The target is a zinc finger CGNR domain-containing protein from Actinomycetes, possibly just one domain of it. The site spans helices, short strands and the loops between them, and the binder is a 92-residue minibinder.

Target sequence: MDLTSYAELAVLLVNSPDRLTGLEGLRALLEDGGHPRQASRLDRDDLAALRELREELVAVFEAAAEGDEREVVDRLNALLRRHPVHPQISDHDGEAWHMHLTEGGRFSDQYIVGAVMGLAAIVTDLGADRLGLCQASPCRRAYLDTSSNRSRRYCSERCASRANVAAYRARKKTGKEKTGL

Starting binder: MKVFTAIITPDTNLKSVLRKAFSKLGVKVSKDVISFLPVYLWTIFLHEEDLESLTLTIIKDDNGNLRIRVKYIDSKGKVRIRILLGSRRKKR

Predicted starting complex, target first:
Amino acid sequence: MDLTSYAELAVLLVNSPDRLTGLEGLRALLEDGGHPRQASRLDRDDLAALRELREELVAVFEAAAEGDEREVVDRLNALLRRHPVHPQISDHDGEAWHMHLTEGGRFSDQYIVGAVMGLAAIVTDLGADRLGLCQASPCRRAYLDTSSNRSRRYCSERCASRANVAAYRARKKTGKEKTGL
Amino acid sequence: MKVFTAIITPDTNLKSVLRKAFSKLGVKVSKDVISFLPVYLWTIFLHEEDLESLTLTIIKDDNGNLRIRVKYIDSKGKVRIRILLGSRRKKR
Repeated sequence: MDLTSYAELAVLLVNSPDRLTGLEGLRALLEDGGHPRQASRLDRDDLAALRELREELVAVFEAAAEGDEREVVDRLNALLRRHPVHPQISDHDGEAWHMHLTEGGRFSDQYIVGAVMGLAAIVTDLGADRLGLCQASPCRRAYLDTSSNRSRRYCSERCASRANVAAYRARKKTGKEKTGL
Repeated sequence: MKVFTAIITPDTNLKSVLRKAFSKLGVKVSKDVISFLPVYLWTIFLHEEDLESLTLTIIKDDNGNLRIRVKYIDSKGKVRIRILLGSRRKKR
């Protein structure tokens, strides 16, 4: 799993509040992600841990959207302190060495470590400004900006299109009123 | 057997050091090693108050097995060692 894939675990959690209202929603999330065995072993402690992580990650993305790089780093460091990593290396395919961040345990522990390490690696490799919240009001979904020119503003093409149409209509409305007949 | 050793501080450009190390050892690593090993080393600095440096040792043995050793002295003066072991999978 590459760097972006781990960081996308954080984006998924931030953007899935409806999946965290109960165990049924969380199990569905895992089943959709191809983890049916882990879905059957979930309990309320896993749910509580992921609900708490989501709140912390929302604060990280909000700090990033405000350009407060120090707060992003401070919050990620706090998460890294609370969730120790015990990595291993392996040669999955006999070709290149890979690093595994966890070796099992609870699903929530694996998820938290992956998400937090993924975000930390994005911030250290690429910068805190890679974490964003959608600018197509009223959408505030989290996203990762992987563009070379740091130009992403929206969580999806749908939101980008919606914002562009709204801006066009606002200019046309203003132009109509200005000409006043 | 090939060995690479470096002293790591919080200010070290860890990606540069790691790329040099793996190149000198003739070891192929995926991007996840280059991205996550620095973050892991940083967590050691986060957990150990007043830690100024650690010693990183990367060893490739004659069978192609990989050992990554991290050594430091904690705030109580005790030597701490963390080891990541990689063994080539045996084919039958």

All structures and changes in binding here are computed, with nothing measured. Mutations always refer to the binder, and each variant is compared with the working design, meaning the best one so far.

The first variant, H47Q with S87K, has higher predicted affinity than the start. H47, on the binder's second helix, lay against target R81 and P84 and hydrogen-bonded to the R81 backbone, whereas Q47 only grazes that patch. Loop position 87 stays at the fringe of target D91 and W97. The contacts don't explain the gain, but both mutations enter the working design.

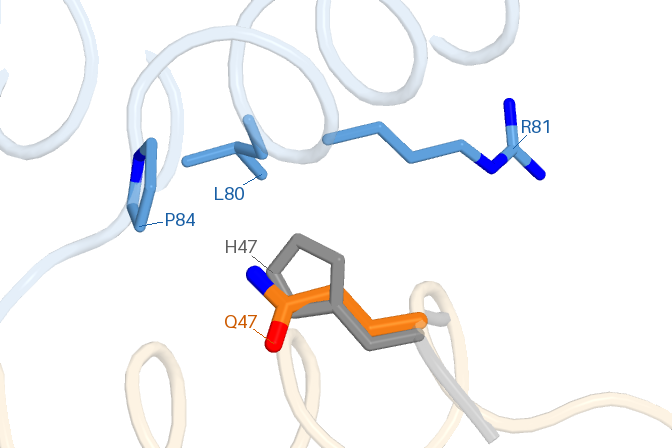
H47Q beside target L80, R81 and P84, with the old side chain gray, the new one orange and target residues blue. Here and below, any dashes link polar atoms that lie close in one sampled model; the discussion ignores those that don't recur across predictions.

Modelling L46M with Q47L suggests much poorer binding. L46 sat against target N77, L80 and R81. M46 moves to target A120 and T124, while L47 takes over N77 and L80. Binder F36 and V39 also lose contacts, so the helix seems to have shifted out of its seat.

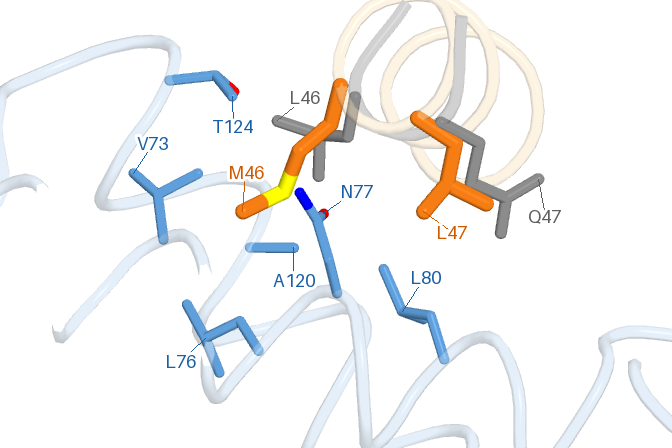
L46M and Q47L near target N77, L80, A120 and T124, with the old binder laid onto the new pose.

With K28Q and I68K, predicted affinity falls sharply, and no reliable complex emerges. K28 touched target A96 and paired with W97 through its backbone, which glutamine could also do. I68, on a binder strand, met target I89, so a charge in that greasy spot is the likelier culprit, though it isn't tested alone.

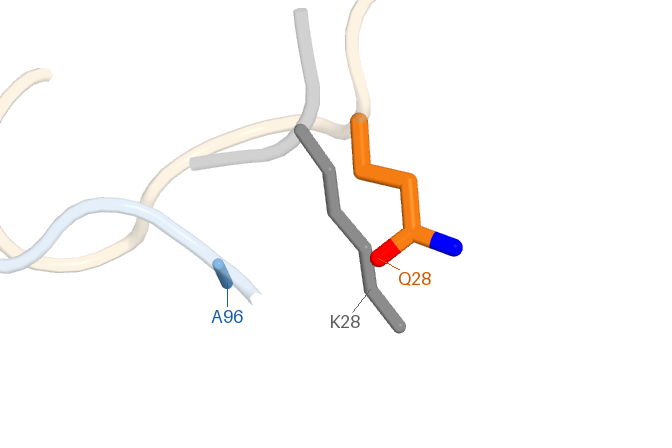
K28Q near target A96, with the variant laid onto the earlier design's pose.

Combining L37A, V39Q and R89N is predicted to give a far poorer binder, again without a dependable placement. L37 touched target M99, V39 rested among target L80, M117, A120 and A121, and R89 made a backbone hydrogen bond with target D91. Shrinking one hydrophobic side chain and making another polar plausibly undermines the helix's grip.

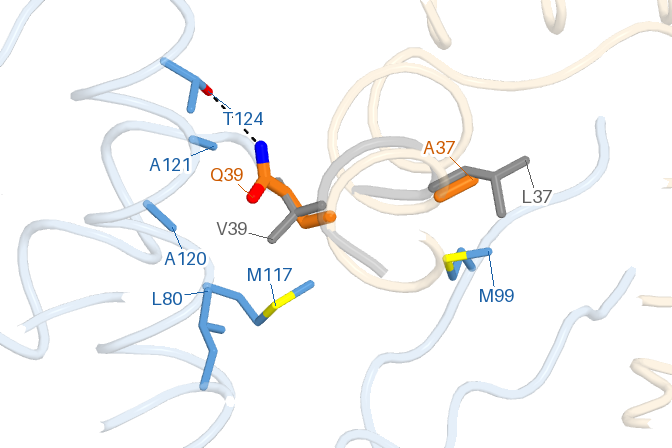
V39Q and L37A among target L80, M99, M117, A120 and A121.

Together, L37E, Y40A and L85K make modelled binding much weaker and leave the pose uncertain. L37 and Y40 both covered target M99, with Y40 also reaching P87, while L85 only brushed target I89. Adding a charge and removing a ring probably leaves that nonpolar surface badly matched.

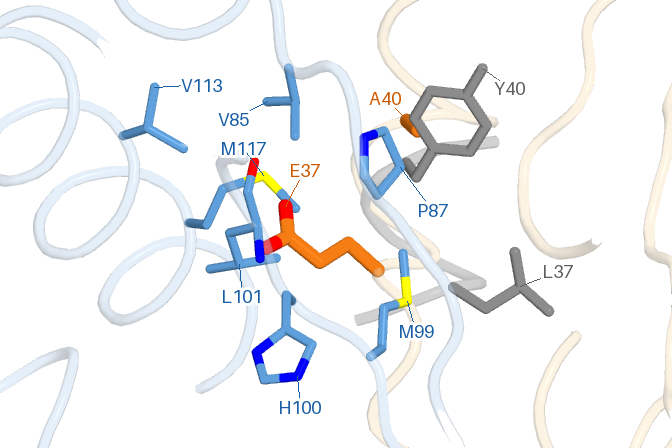
Y40A and L37E near target V85, P87 and M99, with the variant laid onto the earlier design's pose.

Bearing L46F and G86V, the binder is expected to bind far less strongly, and it cannot be placed with confidence. The ring may be too bulky for leucine's spot by target N77, L80 and R81. Valine also adds bulk where a strand glycine skimmed target I89 and W97, so either could be responsible.

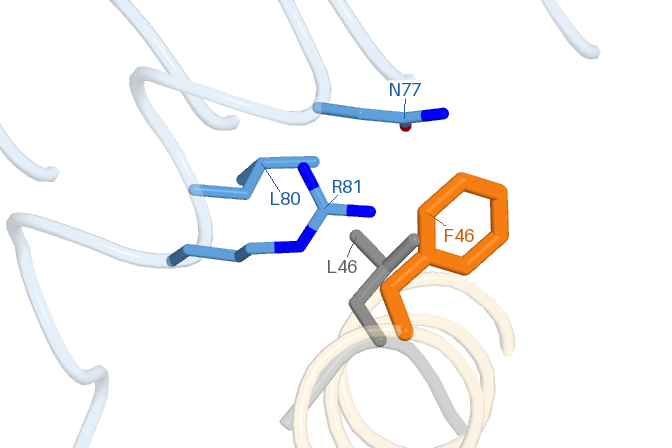
L46F against target N77, L80 and R81, with the variant laid onto the earlier design's pose.

The V39T and L46I variant has much lower predicted affinity. T39 keeps target M117, A120 and A121 but loses L80, and brings a hydroxyl into nonpolar surroundings. I46 holds only target N77, giving up L80 and R81. These look like conservative swaps, yet both let go of L80, which suggests exact shape matters here.

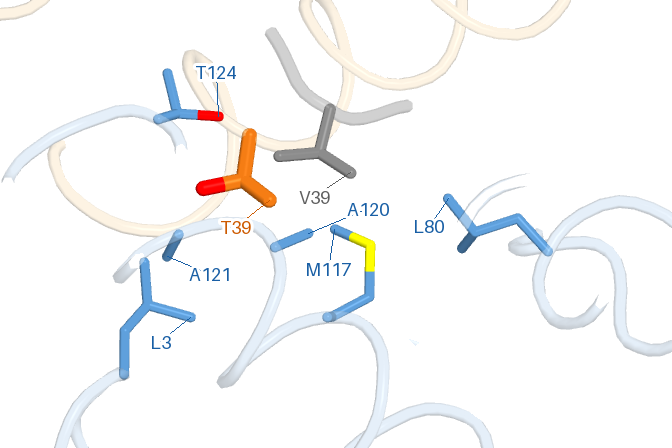
V39T among target L80, M117, A120 and A121.

Calculations on S30T, N65T and G86A point to far poorer binding. T30 keeps its backbone pairing with target W97 but loses serine's other hydrogen bonds, to W97 and H98. Position 65 remains marginal, and A86 now presses against W97. The nearby binder backbone gains bonds to target I89 and D93 and loses one to D91, perhaps an unfavorable rearrangement.

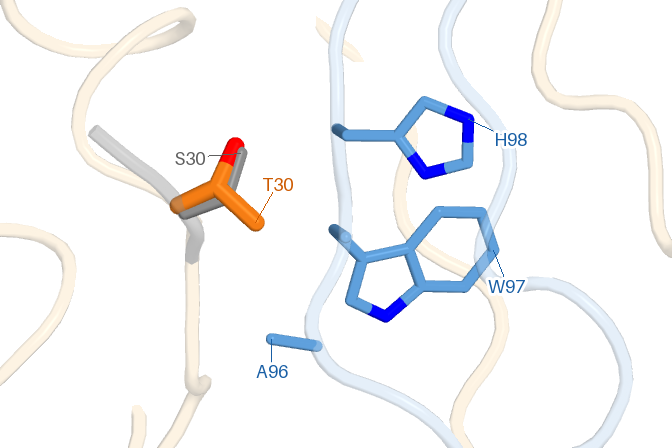
S30T beside target A96, W97 and H98.

With F36L and L84M, predicted affinity rises, and both join the working design. L36 keeps phenylalanine's contacts with target Y6, M99, L101 and M117 while dropping L3 and A121. M84 covers target P87 and I89 just as leucine did. A smaller or more flexible hydrophobic side chain may settle in more easily, though the credit can't be divided.

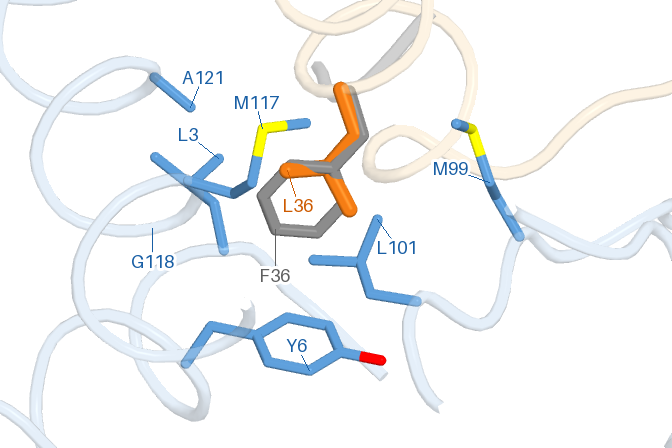
F36L among target L3, Y6, M99, L101, M117 and A121.

Adding V33M, P38N and L85E is predicted to give a better binder, and all three are kept. V33 reached target H98 and M99, and the longer methionine extends to I89 and W97, an attractive explanation for the gain. N38 just grazes target T124, although replacing proline may relax the helix. E85 stays peripheral to target I89. Binder S30 loses hydrogen bonds here too, so that loss alone is unlikely to explain the earlier S30T variant.

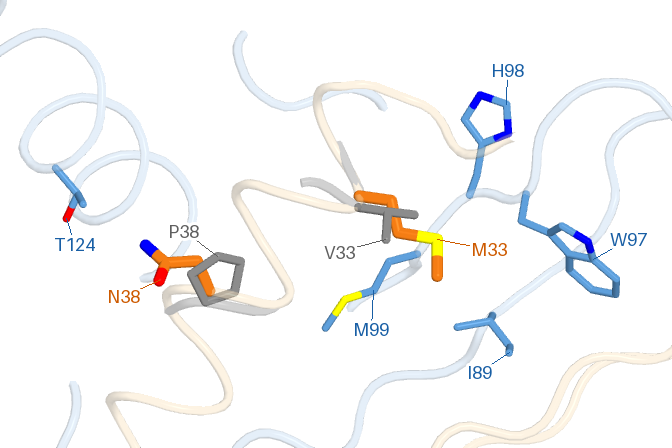
V33M and P38N with target I89, W97, H98, M99 and T124.

L66E with R92A makes computed binding weaker. L66 lay against target I89 and W97. Glutamate keeps W97, loses I89 and brings a negative charge close to target D91, where repulsion is likely. Position 92 has no lasting contact before or after.

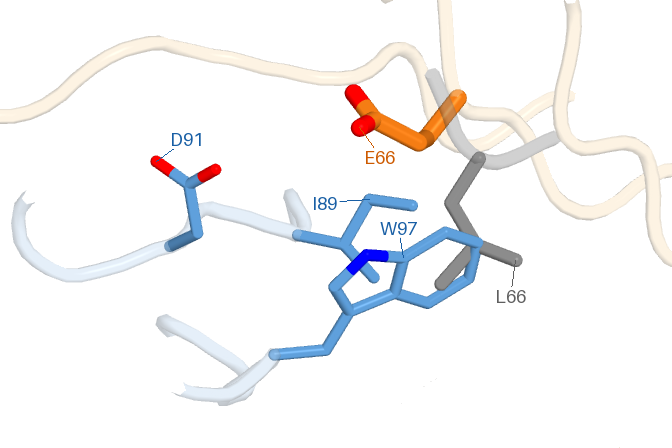
L66E near target I89, D91 and W97.

Carrying T43S and R82P, the binder is expected to bind more strongly, and both go into the working design. S43 touches target L80 as threonine did, and loop position 82 has no stable target contact either way. Binder Q47 now settles against target P84, possibly reflecting a better-seated helix, but the contacts explain little.

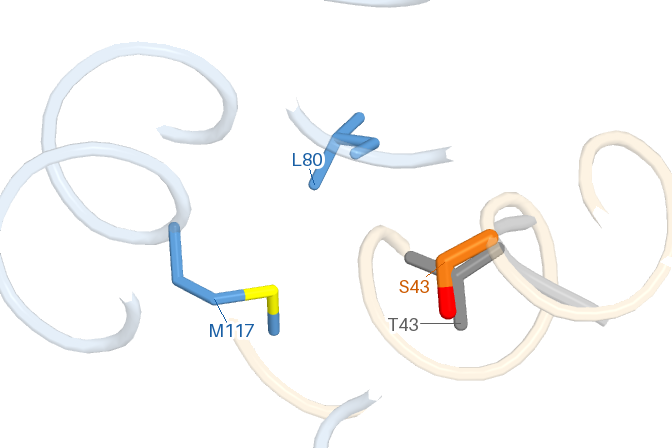
T43S beside target L80 and M117.

The L37Y and L46M variant has lower predicted affinity. Y37 still meets target M99. M46 keeps target N77 and touches R81 but loses L80, while binder Q47 and I68 lose target P84 and I89. Losing L80 echoes the earlier methionine and isoleucine at 46, though tyrosine may share the blame.

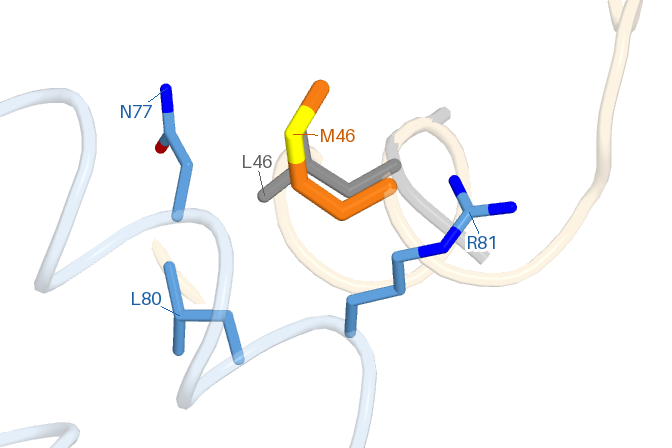
L46M beside target N77, L80 and R81.

Modelling Y40F with G86L suggests much poorer binding. F40 retains target V85 and P87 but loses M99. L86 pushes against target I89 and W97, and binder L66 loses I89. Every replacement of G86 has accompanied a large predicted drop, so crowding is a reasonable suspicion, although none came alone.

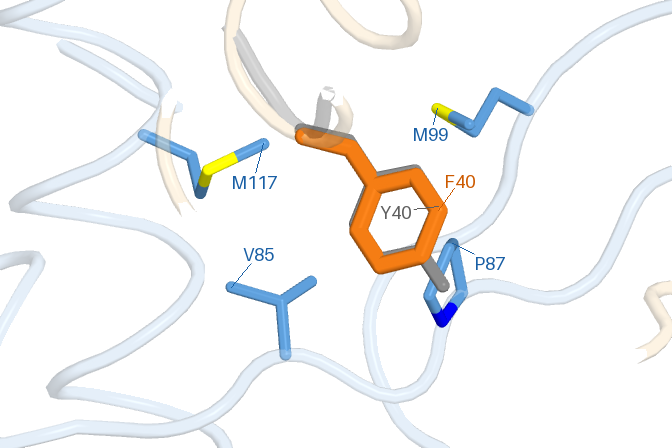
Y40F near target V85, P87, M99 and M117.

With K28I and R88H, predicted affinity stays about where it was, and neither is kept. I28 preserves the contact with target A96 and the backbone pairing with W97, consistent with the main chain doing the work. H88 trades arginine's salt bridge to target D91 for a hydrogen bond and loses G94, so that bridge appears replaceable.

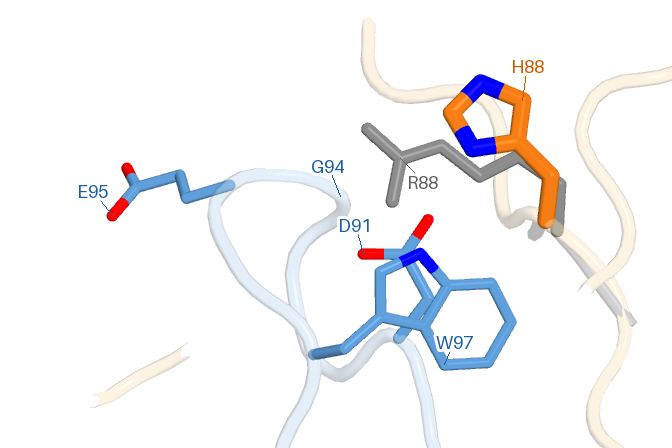
R88H near target D91, G94, E95 and W97.

L37N with R89D is predicted to leave a far poorer binder. N37 still touches target M99, but offers a polar amide to a greasy side chain. D89 loses the backbone hydrogen bond to target D91 and hovers by D91 and D93, where another acid is probably unwelcome.

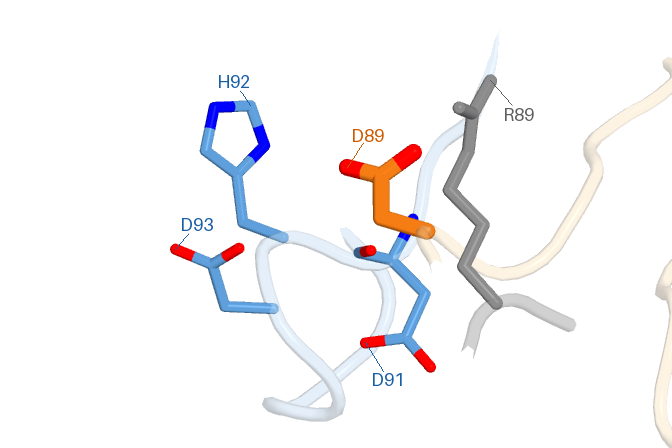
R89D beside target D91, H92 and D93.

The best design overall is the one reached with T43S and R82P, which also carries H47Q, S87K, F36L, L84M, V33M, P38N and L85E. It is predicted to bind far better than the start, with a confidently modelled interface.

Final binder: MKVFTAIITPDTNLKSVLRKAFSKLGVKVSKDMISLLNVYLWSIFLQEEDLESLTLTIIKDDNGNLRIRVKYIDSKGKVRIPIMEGKRRKKR

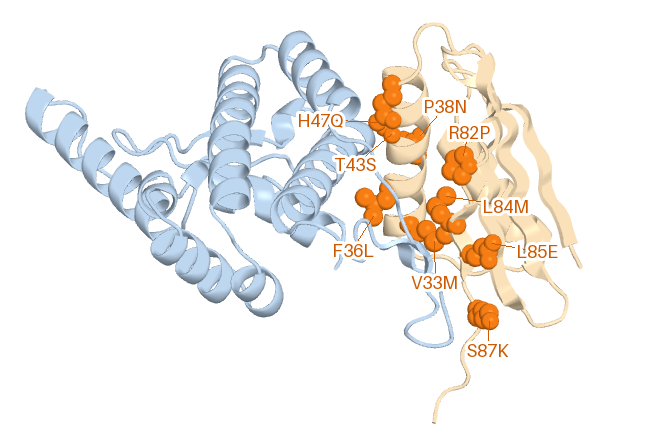
The whole final complex, with the target pale blue, the binder pale orange and side chains that differ from the start as orange spheres.

Since mutations always came in groups, preferences at single positions are inferences. What the predictions favor is a closely fitted hydrophobic face on the binder's second helix. M33, L36, L37 and Y40 surround target M99, V39 lies against target M117, A120 and A121, and V39, a small S43 and L46 cover target L80. Beside the helix, nonpolar binder L66, I68 and M84 cover target I89, with glycine preferred at 86.

Around the edge, the favored designs pair the backbone at binder 28 and 30 with target W97, and offer K15 and S35 to target D125, W42 to target N77, and R88 and R89 to target D91. The predictions argue against polar or charged side chains at binder 37, 39, 66 and 68, replacing L46 or Y40, adding bulk at 86, and putting acids near target D91 and D93.